Biochemist: A phenylalanine stands out on the target, a metal-binding protein from Burkholderiales, where both helices of our 65-residue binder meet it. Here are the sequences.

Target: MNKLNELAPPSSTPLVDSIKKLRTLLSCFLLASVAYTASAQGNPVAEVWKDPSCGCCEDWVHHMEEAGFKVKIHNDGNEEARKKLLVPVKYGSCHTAKIGNYVVEGHVPAADIKRMLKEKPTARGLTAPGMPIGSPGMDGPAFAGQKAAYDVLLIKNDGSTAVYQSYR

Starting binder: QDDFDEFFRLFLRFQRRFQEARRQADDNDEDLRRQERFYYRFMDYFYDFAKRQYRARRARRRARQ

Predicted structure:
């Protein structure tokens, strides 16, 4: 009378456990893959403030679009945005952008912006003060290769600056 | 061509000196703010002018061929 041991149905327990473990691993892998791909998004939208008829600003916007940024334009001037985003007046330019958590003031090369977004420095952002000839949106064949030397500056949280990239 | 190139070199020198003076100025300098608004507008005008002159020179050269 030991039919109770034969009636303990292991119910395909080893096989069912293997299938459940495989489904769990696949689900975790798929969820991790989706989360990983979702966190690897492209560039933030570049939100740009400029005067309505600023031609060099528009050409910098084209430079940003060519570099893979989507751009949102405000044609209301940039003085309010520059103040709100804490760009010192002496480091200002003709347009102001907000890109992720950073200000980008003026004709900053997209390569420097991309490097900043990757490195994530503790700072306000970048500036290329005062529209240097030869910077993106202040360039082209009309200048016959003539260009100013300029620096892209990192604006620290205290409003002081450091050289981020030099152009000679 | 030579007159434009000389004007452009003088302008680059002006731009450099303006930028240097700017770095020395106080943020609360109202004269600096007025000069900067003028500077931004003037630089955009100059940029647009340089492009128009370049296109005009190219158009004249093509018309002579």
């Amino acid at each position: 009378m030991n039919k109770l041991n034969e009636l303990a149905p292991p119910s395909s327990t080893p096989l069912v456990d293997s299938i459940k473990k495989l489904r769990t691993l696949l689900s975790c892998f798929l969820l991790a893959s989706v989360a990983y791909t979702a966190s690897a998004q492209g560039n933030p939208v570049a939100e740009v403030w400029k005067d309505p008829s600023c031609g060099c600003c528009e050409d910098w916007v084209h430079h940003m679009e060519e570099a893979g940024f989507k751009v949102k334009i405000h044609n209301d001037g940039n003085e309010e945005a520059r103040k709100k985003l804490l760009v010192p007046v002496k480091y200002g330019s003709c347009h102001t952008a907000k890109i992720g958590n950073y200000v980008v003031e003026g004709h900053v090369p997209a390569a420097d912006i991309k490097r900043m977004l990757k490195e994530k420095p503790t700072a306000r952002g970048l500036t290329a003060p005062g529209m240097p000839i030869g910077s993106p949106g202040m360039d082209g064949p009309a200048f016959a290769g003539q260009k100013a030397a300029y620096d892209v500056l990192l604006i620290k949280n205290d409003g002081s600056t450091a050289v981020y990239q030099s152009y000679r | 061509q030579d007159d434009f190139d000389e004007f452009f070199r003088l302008f680059l020198r002006f731009q450099r000196r303006f930028q240097e003076a700017r770095r020395q100025a106080d943020d609360n300098d109202e004269d600096l703010r007025r000069q900067e608004r003028f500077y931004y507008r003037f630089m955009d005008y100059f940029y647009d002018f340089a492009k128009r002159q370049y296109r005009a020179r190219r158009a004249r050269r093509r018309a002579r061929q």

Structural biologist: That is the target's Phe143. All structures and binding outcomes here are computed, not measured. Each round mutates one binder residue in the parent, the best design so far, and the partners I name for it are the target's.

Biochemist: Round one puts glutamine in place of Tyr47, which lies against Gly55, Cys56, Gly137, Met138 and Phe143 and hydrogen-bonds to Asp59. Tighter or looser?

Structural biologist: Looser, by prediction. Glutamine keeps the Asp59 bond and reaches the Cys56 and Gly137 backbones, but packs only against Cys56 and Phe143. Hydrogen bonds probably cannot replace the ring's broad contact.

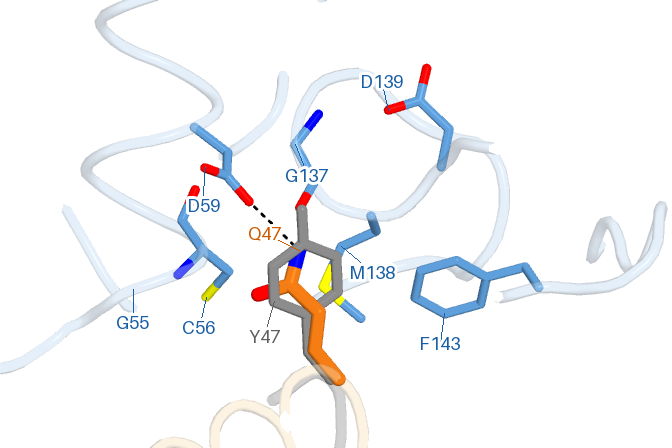
Glutamine in place of Tyr47 near Cys56, Asp59 and Phe143, with the old side chain gray, the new orange and target residues blue. Here and below, any dashes link polar atoms that lie close in one sampled model; only those that persist from model to model count as bonds in the text.

Biochemist: Does arginine in place of Ala50, which touches Phe143, make a stronger or weaker candidate?

Structural biologist: Neither; predicted binding seems equivalent. Arginine retains Phe143 and adds packing and a backbone hydrogen bond at Ala142, perhaps offset by the cost of ordering a flexible side chain.

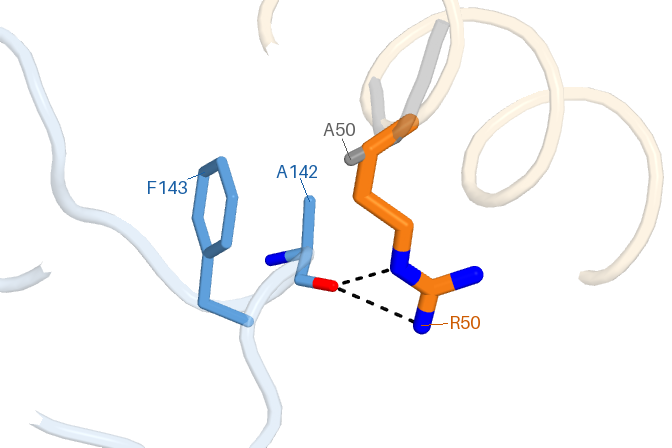
Arginine in place of Ala50, beside Ala142 and Phe143.

Biochemist: With phenylalanine in place of Tyr47, removing the hydroxyl that bonds to Asp59, does the binder hold more tightly?

Structural biologist: Seemingly not; its modelled grip loosens. The ring still meets Cys56, Met138 and Phe143, but loses Gly55, Asp59 and Gly137. Taken with glutamine, this suggests that both ring and hydroxyl matter.

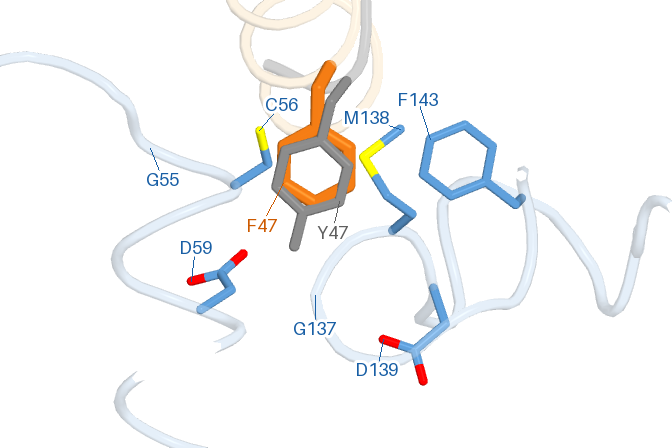
Phenylalanine in place of Tyr47, near Cys56, Asp59, Met138 and Phe143.

Biochemist: Phe8, on the first helix, contacts Ile133, Phe143 and Gln146. Which way does histidine in place of Phe8 shift affinity?

Structural biologist: Downward, most likely, in the prediction. Histidine keeps Ile133 and hydrogen-bonds to Gln146 but leaves Phe143. A polar ring probably suits this greasy patch poorly.

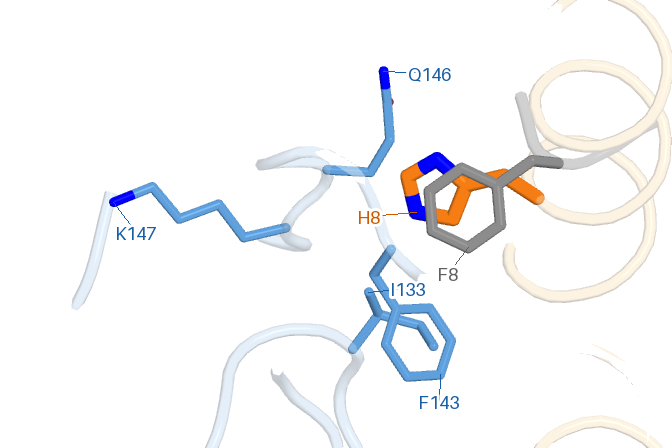
Histidine in place of Phe8, near Ile133, Phe143 and Gln146.

Biochemist: Gln15 hydrogen-bonds to the backbone of Met131 and Ile133. Does binding drop with isoleucine in place of Gln15?

Structural biologist: Yes, predicted binding drops. Isoleucine rests against Ile133 but cannot make those bonds, and the binder's Met43 and Phe46 lose touch with Ile133. That loop's backbone apparently needs a polar partner.

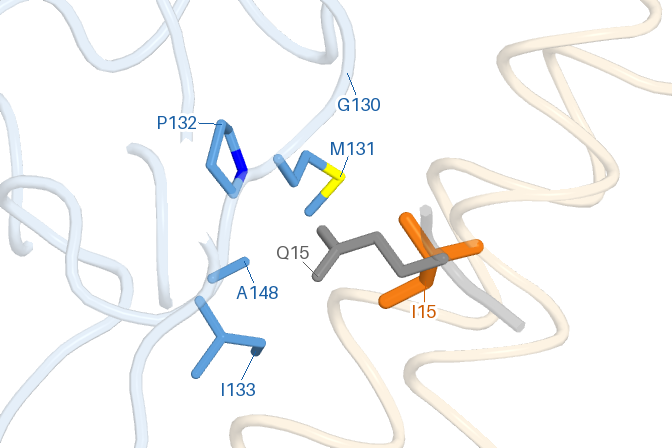
Isoleucine in place of Gln15, beside Met131, Pro132 and Ile133.

Biochemist: Asp44 nestles against Cys54 and Cys56, bonding to the Gly55 and Cys56 backbone. Is methionine in place of Asp44 tighter or looser?

Structural biologist: Looser, as modelled. Only the Cys54 contact survives. Those backbone groups begin a target helix, where a carboxylate can accept hydrogen bonds from free amides, a role methionine presumably cannot fill.

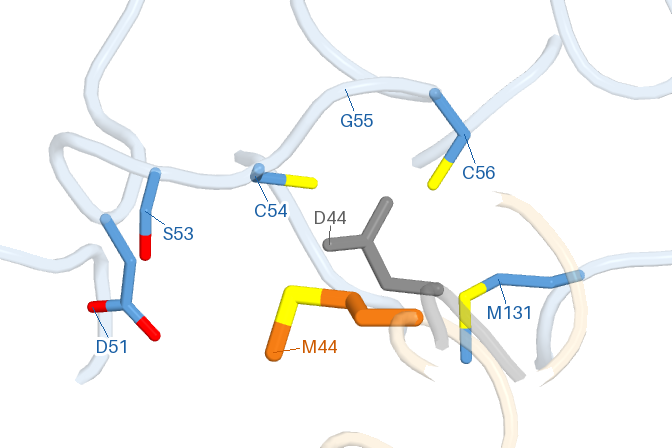
Methionine in place of Asp44, near Cys54, Gly55 and Cys56.

Biochemist: Met43 lies on Met131 and Ile133. Is the candidate stronger or weaker with alanine in place of Met43?

Structural biologist: A weaker binder, the prediction suggests. Alanine reaches only Met131, and the binder's Phe8 slips off Phe143. Despite new backbone bonds elsewhere, the methyl group probably leaves a hydrophobic space underfilled.

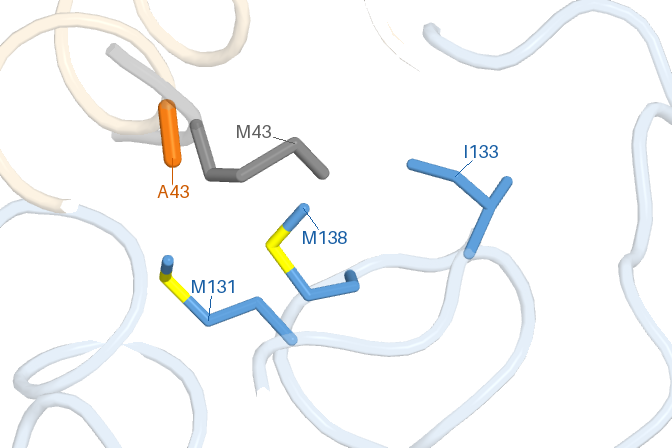
Alanine in place of Met43, near Met131, Ile133 and Met138.

Biochemist: Phe11 has no steady contact with the target. Does methionine in place of Phe11 tighten the hold?

Structural biologist: Seemingly yes, and by a large predicted margin, so this becomes the parent. Methionine only grazes Ile133, while the binder's Phe8 loses Ile133 and its Asp27 loses Pro88. The contacts do not explain the gain.

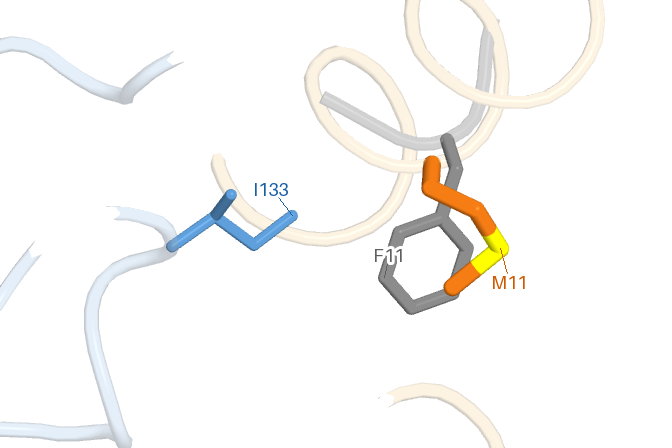
Methionine in place of Phe11, near Ile133.

Biochemist: In this new parent, Leu12 touches Ile133 and Ala148. Where does phenylalanine in place of Leu12 move affinity?

Structural biologist: In neither direction; computed affinity is likely unchanged. The ring keeps both partners and adds Gln146 and Lys147. Leucine may already supply the useful packing.

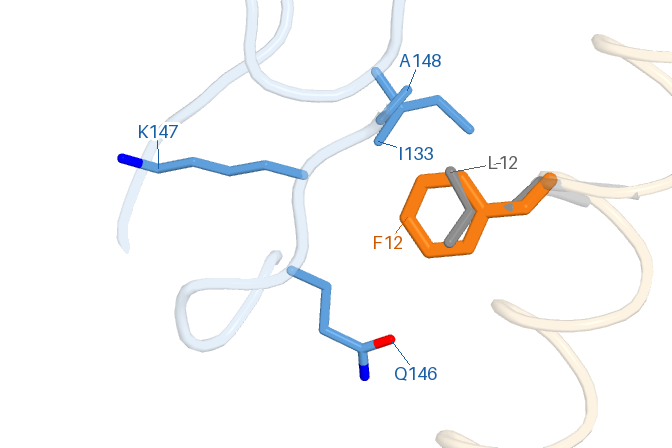
Phenylalanine in place of Leu12, beside Ile133, Gln146, Lys147 and Ala148.

Biochemist: Tyr54 rests on Pro141 and Ala142. Does phenylalanine in place of Tyr54 lower binding?

Structural biologist: No, predicted binding holds steady. Both contacts persist, so this hydroxyl, unlike that of Tyr47, looks dispensable.

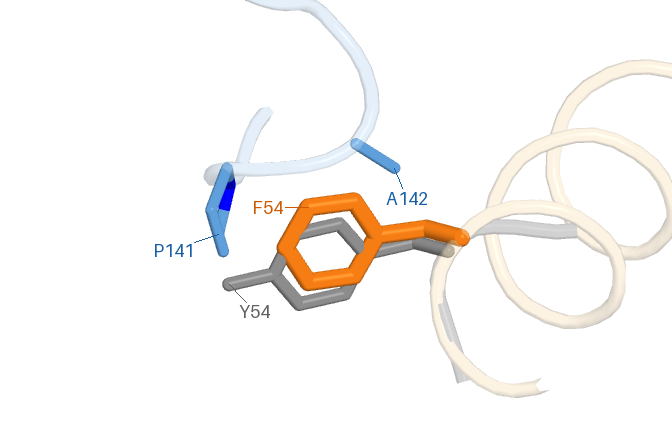
Phenylalanine in place of Tyr54, against Pro141 and Ala142.

Biochemist: Asp5 hydrogen-bonds to Gln146 in the parent. Is glutamate in place of Asp5 tighter or looser?

Structural biologist: Neither; modelled affinity about matches the parent's. Glutamate merely brushes Gln146, suggesting that this bond near the binder's tip contributes little.

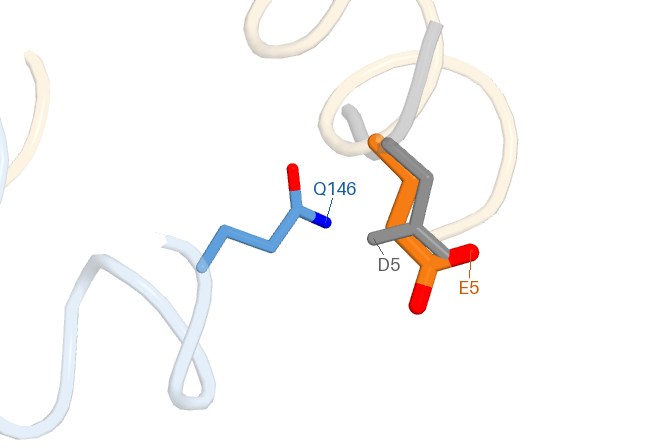
Glutamate in place of Asp5, near Gln146.

Biochemist: Phe46 contacts Ile133 and Phe143. Does leucine in place of Phe46 give a stronger or weaker candidate?

Structural biologist: It seems equivalent in predicted binding. Leucine makes no lasting target contact. Shifts elsewhere may compensate, including a salt bridge from the binder's Arg41 to the target's Asp51, or the ring may simply add little.

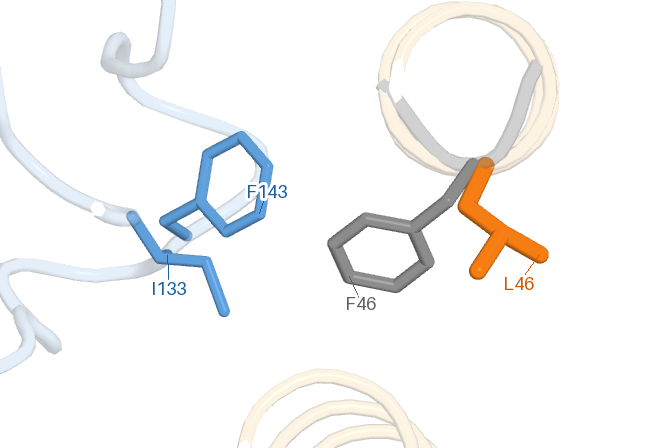
Leucine in place of Phe46, near Ile133 and Phe143.

Biochemist: And tyrosine in place of Phe46, at that same Ile133 and Phe143 patch: is the hold firmer?

Structural biologist: Seemingly not; the computed grip stays similar. Tyrosine keeps both contacts, so there appears to be room for a hydroxyl but no reward for it.

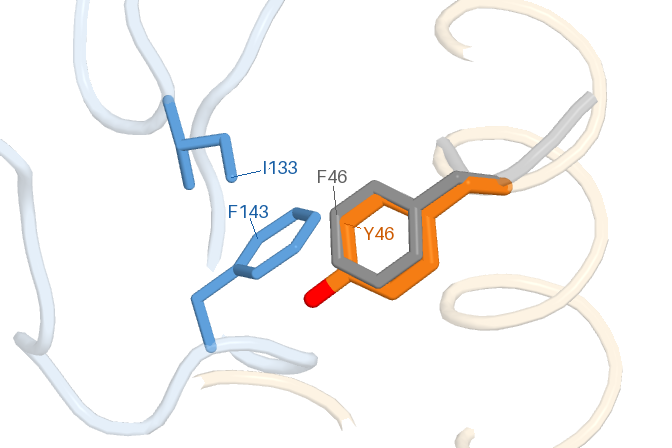
Tyrosine in place of Phe46, beside Ile133 and Phe143.

Biochemist: Which way does affinity go with valine in place of Phe46, a much smaller neighbor for Ile133 and Phe143?

Structural biologist: Neither way, by prediction. Valine has no steady partner, and contacts shift elsewhere. With leucine and tyrosine also tolerated, packing from this position appears optional.

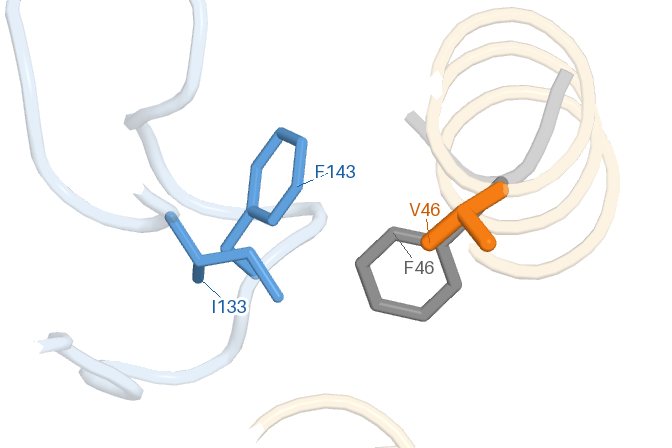
Valine in place of Phe46, near Ile133 and Phe143.

Biochemist: Arg23 only skims Lys90. Does binding fall with histidine in place of Arg23?

Structural biologist: No, it is expected to stay level. Histidine settles against Tyr91, a contact probably too peripheral to matter.

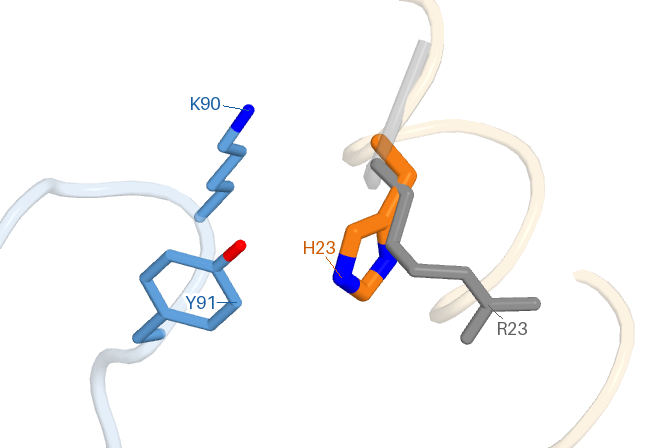
Histidine in place of Arg23, near Lys90 and Tyr91.

Biochemist: In the Met11 parent, Phe8 touches Phe143 and Gln146. Is leucine in place of Phe8 tighter or looser?

Structural biologist: Tighter, by prediction, and it is carried forward. Leucine keeps both partners. The binder's Leu12 gains Gln146, while its Asp27 regains Pro88 and bonds to the Val89 backbone. Unlike histidine, leucine stays nonpolar and on Phe143, and its smaller size may let the binder seat better.

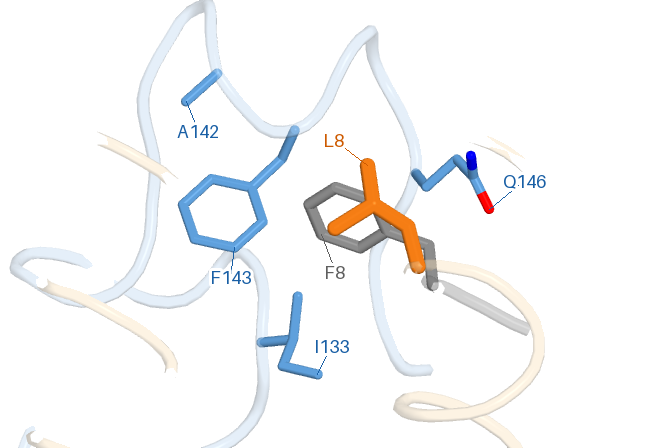
Leucine in place of Phe8, near Ile133, Phe143 and Gln146.

Biochemist: Which design is best overall?

Structural biologist: The one with methionine in place of Phe11 and leucine in place of Phe8. It is predicted to bind far better than the start, with a confidently modelled interface.

Final binder: QDDFDEFLRLMLRFQRRFQEARRQADDNDEDLRRQERFYYRFMDYFYDFAKRQYRARRARRRARQ

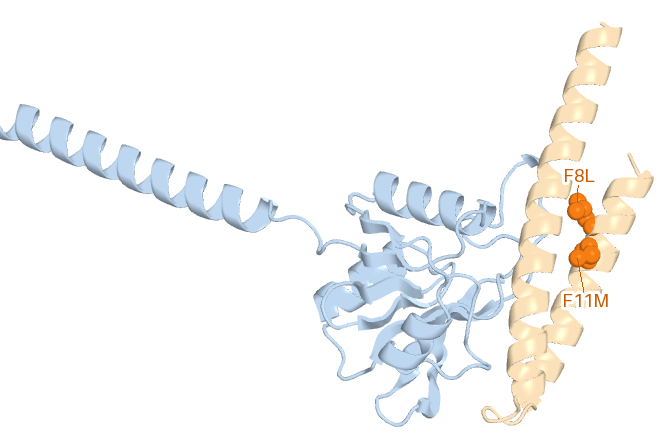
The final complex, with the target pale blue, the binder pale orange and the changed side chains as orange spheres.

Biochemist: So what does this target want from a binder?

Structural biologist: The predictions favor hydrophobic packing on the target's Met131, Ile133 and Phe143, flanked by well-placed hydrogen bonds. On the binder, that means tyrosine at 47 for both packing and Asp59, aspartate at 44 for the Gly55 and Cys56 backbone, and glutamine at 15 for the loop around Met131. They also favor a long nonpolar side chain at 43, leucine at 8, and methionine at 11, though that last preference is unexplained.

Binder positions 5, 12, 23, 46, 50 and 54 tolerate the mutations tried, with no predicted gain even where contacts are added. Tyr40 and the salt bridges from Arg37 and Lys51 also engage the target but remain untested. The predictions argue against removing either the ring or the hydroxyl of Tyr47, making 15 or 44 nonpolar, trimming 43 to alanine, or putting a polar ring at 8.